The binder covered a surface of a gammaproteobacterial cyclic nucleotide-binding domain-containing protein where helices lie beside strands and nonpolar side chains mix with charged ones. Every structure and binding outcome described here was predicted by computation, and none was measured.

Target sequence: NIIKTKKPIQKVQTLFKAGHELKSLYAILSGTIKSYTITEQGDEQITGFHLAGDLVGFDAIGTGLHPSFAQALETSMVCEIPFETLDDLSGKMPNMRKQ

Starting binder, a helical design of 73 residues: MSKKEKKQIKAFKEKARPVLRADYPNESDEDIEDLLDALEPLFIAVRNSKRLRKLLKKAFPGLMKMIESVLNQ

This is the structural model for those sequences.
Amino acid sequence: NIIKTKKPIQKVQTLFKAGHELKSLYAILSGTIKSYTITEQGDEQITGFHLAGDLVGFDAIGTGLHPSFAQALETSMVCEIPFETLDDLSGKMPNMRKQ
Amino acid sequence: MSKKEKKQIKAFKEKARPVLRADYPNESDEDIEDLLDALEPLFIAVRNSKRLRKLLKKAFPGLMKMIESVLNQ
């Protein structure tokens, strides 16, 4: 079933964490998302700030794993685009039947 | 958003709708429209970024062909 794709994200909640599997891309409708890595000393190294109209999660496409965290700095609204949806639009893998 | 951009987004949705309806035959028209609406920010991001176009061409070449057909109108 298709699930509602628009979701509120509260301050400090993460969209994804470094090392976790790519499941969705996220389009930002409102608010601010910080992306960052953590150094060996435990410090955050900010890799970007993402605002309305930006898409996050693309960095995982090559490896299948997110290289960074993405965290809301304020109450935000995002659209979640499941990887399977992108795959469907591009032409489904031949080993699956459509239902 | 410009009138040209709105027309391009509408054209993209019209190309994507039959694919999504075929893949999700039990979903309501409203659920399909919600999914199509979620794709608007993706279309805009790809339109505005050569880096994203290259990434999508590698990962989702059929989707990229659909988007390019609209952008070349």

A script chose the replacements, all in the binder. Each mutant was compared with the parent sequence, meaning the best design up to that point.

The L52F variant showed essentially unchanged predicted binding and was not kept. Both leucine and phenylalanine at this helix 3 position rested against target F58, and the ring reached no new partner.

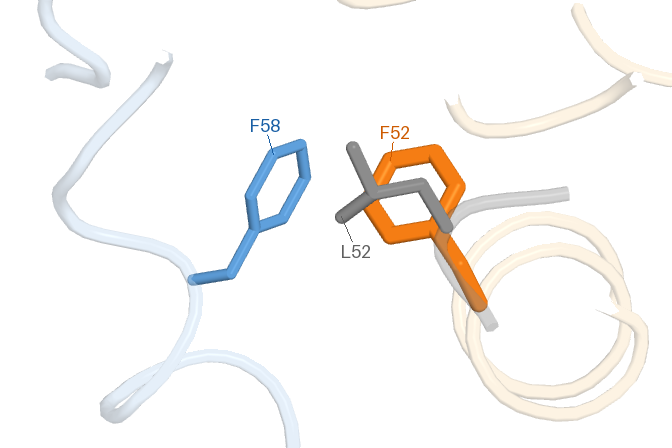
L52F beside target F58, with the old side chain gray, the new one orange and the target's residues blue. In every panel, a dashed line is a polar contact in that particular model; the text goes by what most predictions agree on, which may be fewer bonds.

The computed effect of A16I, V19I and A45H together was neutral, and the parent sequence stood. In helix 1, I16 met target L89 more fully than alanine had, and I19 reached beyond L89 to target K92 and M93. H45, in helix 2, only grazed target D54 and L55. The binder shifted, gaining a salt bridge to target K92 but losing a hydrogen bond to target D88, so gains and losses may have cancelled.

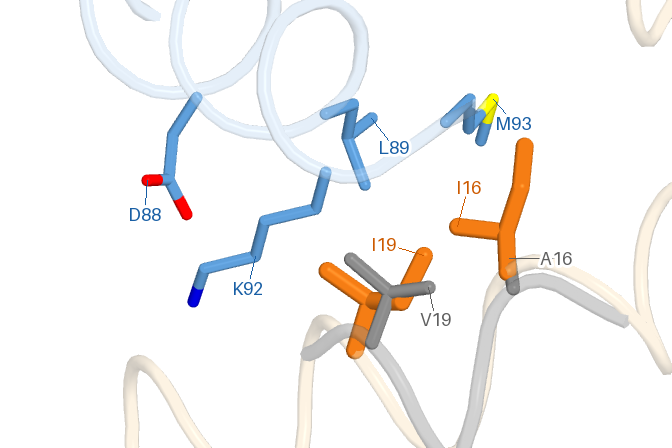
V19I and A16I with target D88, L89, K92 and M93.

For L56F, the verdict was a large gain in predicted binding. Leucine at this helix 3 position had made no stable contact, whereas phenylalanine lay against target L55 and F58. Helix 2 also gained contacts, through P41 with target L29 and C79 and through L42 with target I81. The larger ring probably filled a hydrophobic gap and helped seat the neighboring helix. This mutant became the parent sequence.

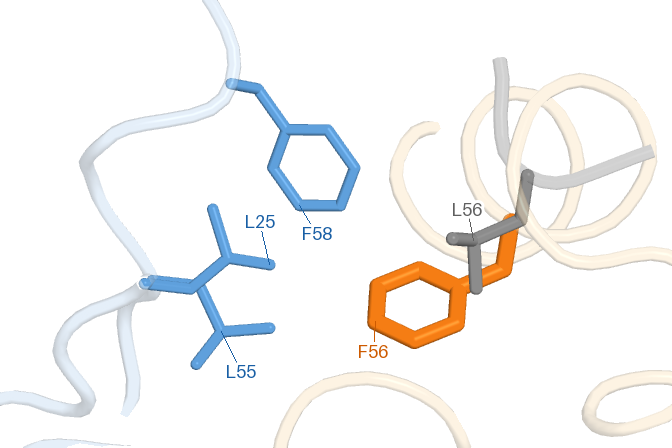
L56F with target L25, L55 and F58.

Given E30K, L55I and L63F, binding was expected to diminish, and the set was dropped. Position 30 stayed clear of the target, and binder I55 still touched target F58. In helix 4, F63 kept target L86 and L89 but lost leucine's packing and backbone hydrogen bond with target S90, while binder F56 and F60 parted from target F58. The ring may have fitted poorly, although its effect was not isolated.

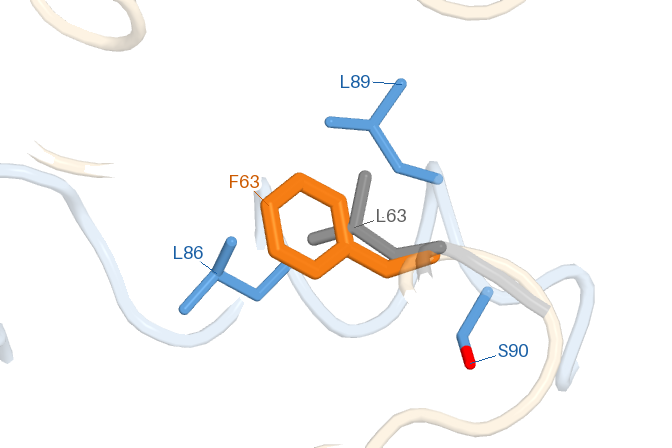
L63F with target L86, L89 and S90.

Under D34L, predicted affinity fell sharply. Either side chain at this helix 2 position only brushed target T5, so local contacts did not explain the result. Farther away, binder Y24 lost its hydrogen bond to target T85, and binder F56 and F60 lost target F58. Aspartate was retained.

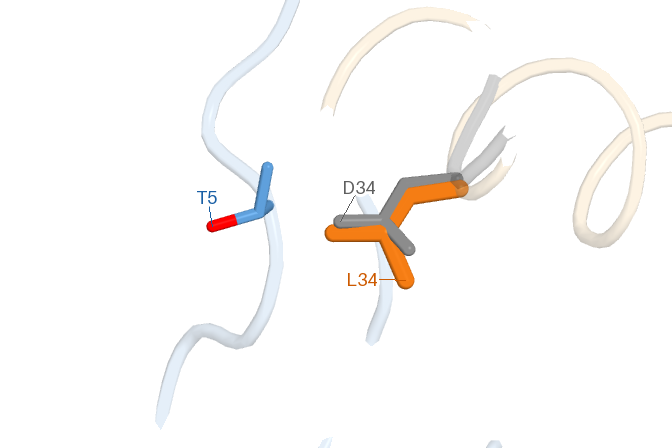
D34L near target T5, with the old binder laid onto the new pose.

The variant with L20F, Y24E and F56L showed much poorer predicted binding and was discarded. F20, in helix 1, touched target L89 as leucine had. In the following loop, glutamate gave up tyrosine's hydrogen bonds to target T85 and D88, while L56 lost target L55 and F58. Reversing the earlier gain at position 56 probably contributed, as may placing an acid near target D88.

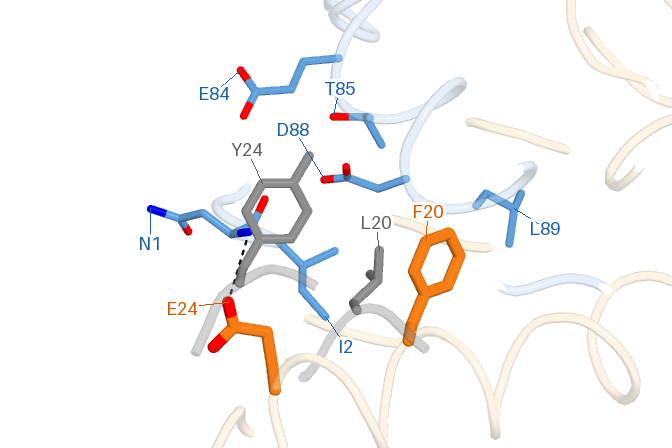
L20F and Y24E with target residues including T85, D88 and L89.

The modelled effect of L63H on binding was strongly detrimental, so leucine stayed. It had nestled against target L86, L89 and S90, with a backbone hydrogen bond to S90. The mutant could not be placed reliably on the target, leaving its contacts unknown, but a polar ring plausibly suited this leucine-lined site badly.

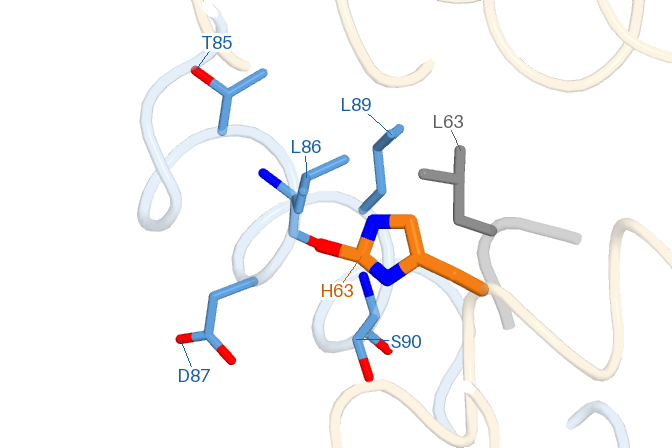
L63H with target residues including L86, L89 and S90.

A45E was judged a large loss in predicted binding and was rejected. Alanine had sat against target L55, whereas glutamate brought a negative charge close to target D54. The binder moved, and helix 2 lost contacts with target T5, L29 and C79. Repulsion between the two carboxylates was a likely cause.

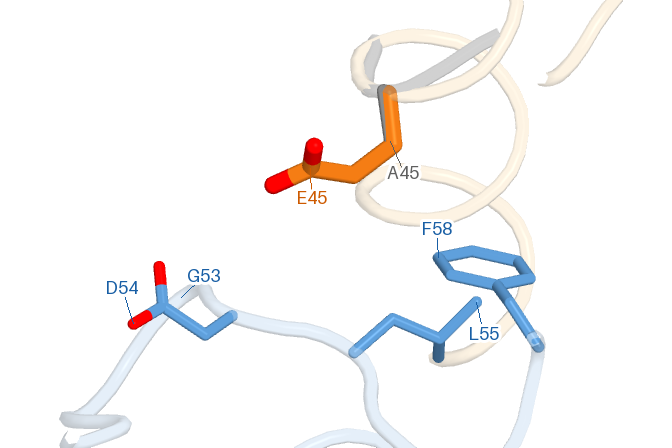
A45E with target G53, D54, L55 and F58, with the old binder laid onto the new pose.

Given A16I, R21K and A38K, binding was expected to improve. I16 packed against target L89 and M93, where alanine had scarcely reached L89. In helix 2, K38 traded alanine's contact with target T5 for one with C79, while position 21 remained off the interface. Binder D23 also gained a salt bridge to target K92. Fuller packing along helix 1 may have helped, but no single replacement could be credited. All three entered the parent sequence.

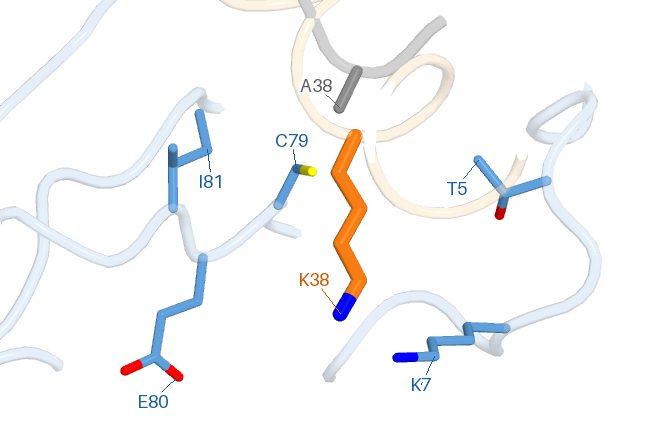
A38K with target T5, K7, C79, E80 and I81.

Under A45H alone, computed affinity dropped steeply, and alanine was kept. Histidine turned glancing contacts into packing against target A27, G53 and D54, plus a hydrogen bond to the backbone of target I28. However, binder P41, F56 and A59 lost target L29, L55 and I61, respectively. In this background, accommodating the ring apparently cost more than its contacts returned.

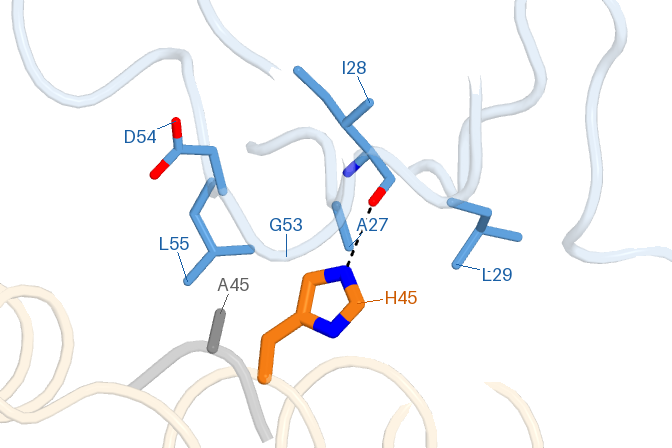
A45H with target A27, I28, L29, G53, D54 and L55.

The V19I variant showed about the same predicted binding and was not adopted. Valine had touched target L89, K92 and M93, and isoleucine kept the two nonpolar partners, suggesting that either branched side chain sufficed.

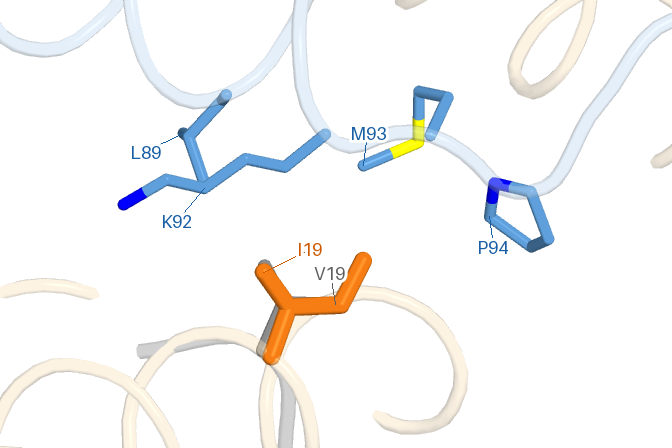
V19I with target L89, K92, M93 and P94.

The predicted effect of D23I was neutral, leaving the parent sequence unchanged. This helix 1 aspartate had formed a salt bridge with target K92 while lying near the like charge of target D88. Isoleucine packed against both and against target L89. Added packing and relief from repulsion may have offset the lost bridge.

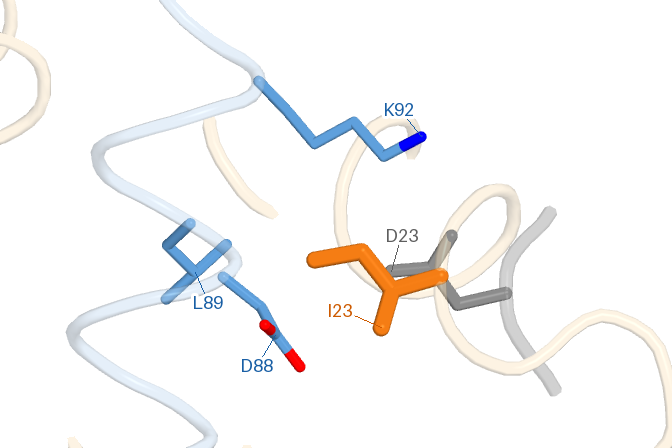
D23I with target D88, L89 and K92.

For E27K, P41V and A45H together, the verdict was a gain in predicted binding. Loop position 27 had no lasting contact before or after. V41 kept target C79 but released L29, and H45 again met target A27, G53, D54 and the I28 backbone. Binder Y24 gained a hydrogen bond to target T85, D34 a salt bridge to target K4, and L35 contact with target P82. Since histidine alone had been harmful, removing the rigid proline one turn away may have let helix 2 accommodate it, although a role for E27K was not excluded. All three were carried forward.

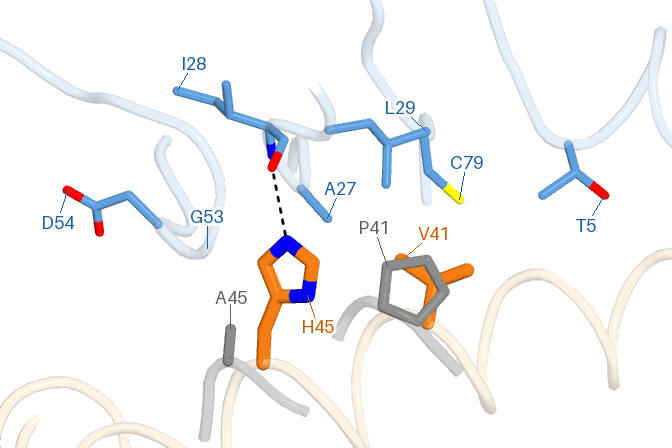
A45H and P41V with target residues including A27, I28, L29, D54 and C79.

Given L20G, V46I and F60M, weaker binding was expected, and none was kept. Glycine left position 20 hardly touching target L89, and I46 lost valine's marginal contact with target L55. In the loop after helix 3, M60 gained a backbone hydrogen bond to target S90 but no longer reached target L25 and I61. Reduced hydrophobic packing was a plausible cause.

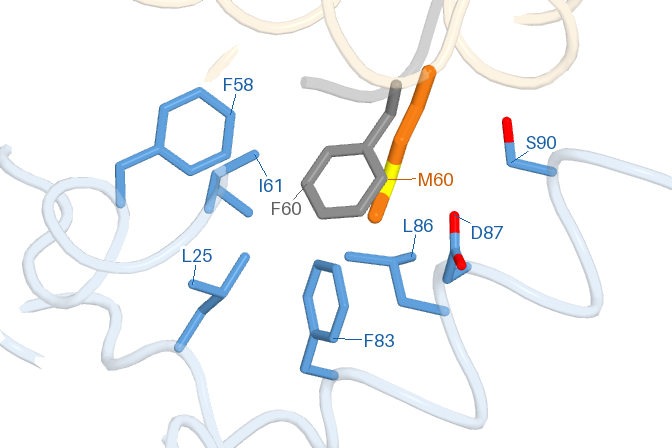
F60M with target residues including L25, I61, F83, L86 and S90.

Under D23K, K38A and F60H, modelled affinity went down greatly, and the parent sequence stood. K23 formed salt bridges with target E84 and D88 in place of the bridge to K92, and A38 lost lysine's hydrogen bond to the target E80 backbone. H60 kept target F83 and hydrogen-bonded to D87, but lost L25, I61, L86 and S90. The binder also shifted. The new polar pairings apparently could not make up for the lost contacts.

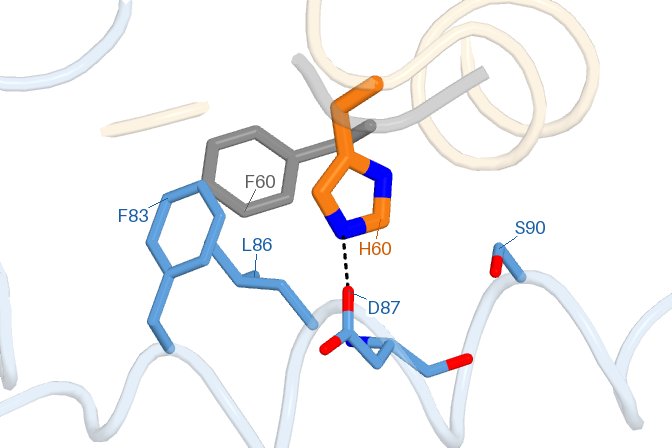
F60H with target F83, L86, D87 and S90, with the old binder laid onto the new pose.

The variant with K15D, D34S and F60M showed roughly unchanged predicted binding and was not retained. D15 lost a faint contact with target M93, S34 lost the salt bridge to target K4, and M60 touched only target L86 and S90. New contacts from binder D37 and E40 to the target's N-terminal residues may have compensated. Methionine was thus tolerable in this setting, hinting that L20G or V46I had contributed to the earlier decline.

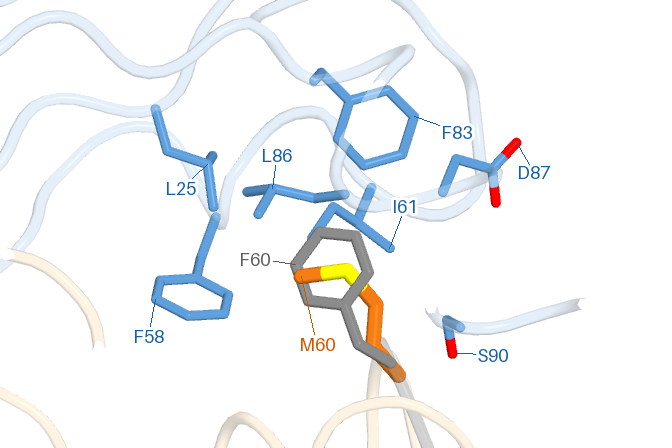
F60M with target residues including F58, F83, L86, D87 and S90.

The best design carried A16I, R21K, E27K, A38K, P41V, A45H and L56F. It was predicted to bind far better than the starting binder, with a confidently modelled interface.

Final sequence: MSKKEKKQIKAFKEKIRPVLKADYPNKSDEDIEDLLDKLEVLFIHVRNSKRLRKLFKKAFPGLMKMIESVLNQ

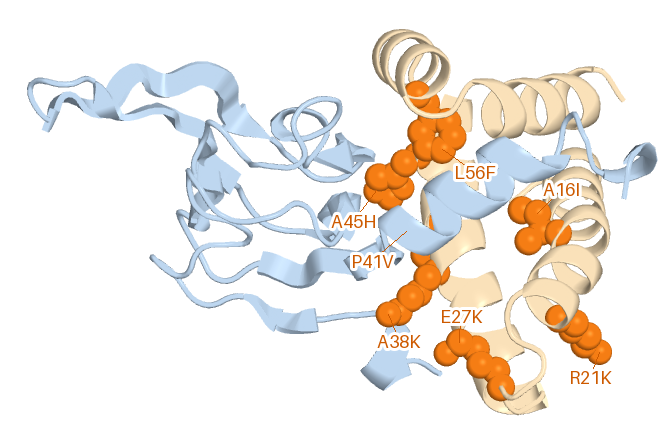
The final complex, with the target pale blue, the binder pale orange and side chains that differ from the start as orange spheres.

Overall, the predictions favored hydrophobic coverage of two adjoining target regions. Around target L55, F58, I61 and F83, they favored phenylalanine at binder position 56, the only replacement to give a gain alone, and a large nonpolar residue at 60. Along target L86, L89 and M93, they favored aliphatic side chains at binder positions 16, 19, 20 and 63, with no benefit from extra bulk at 19 or, in the first region, at 52. Polar support came from binder Y24, K38 and H45, the last favored only alongside V41 and K27, whereas the salt bridge from D23 was dispensable. The predictions argued against glutamate at binder position 45 beside target D54, histidine at 63 and leucine at 34, and, less certainly because other replacements accompanied them, against glycine at 20, glutamate at 24, histidine at 60 and phenylalanine at 63.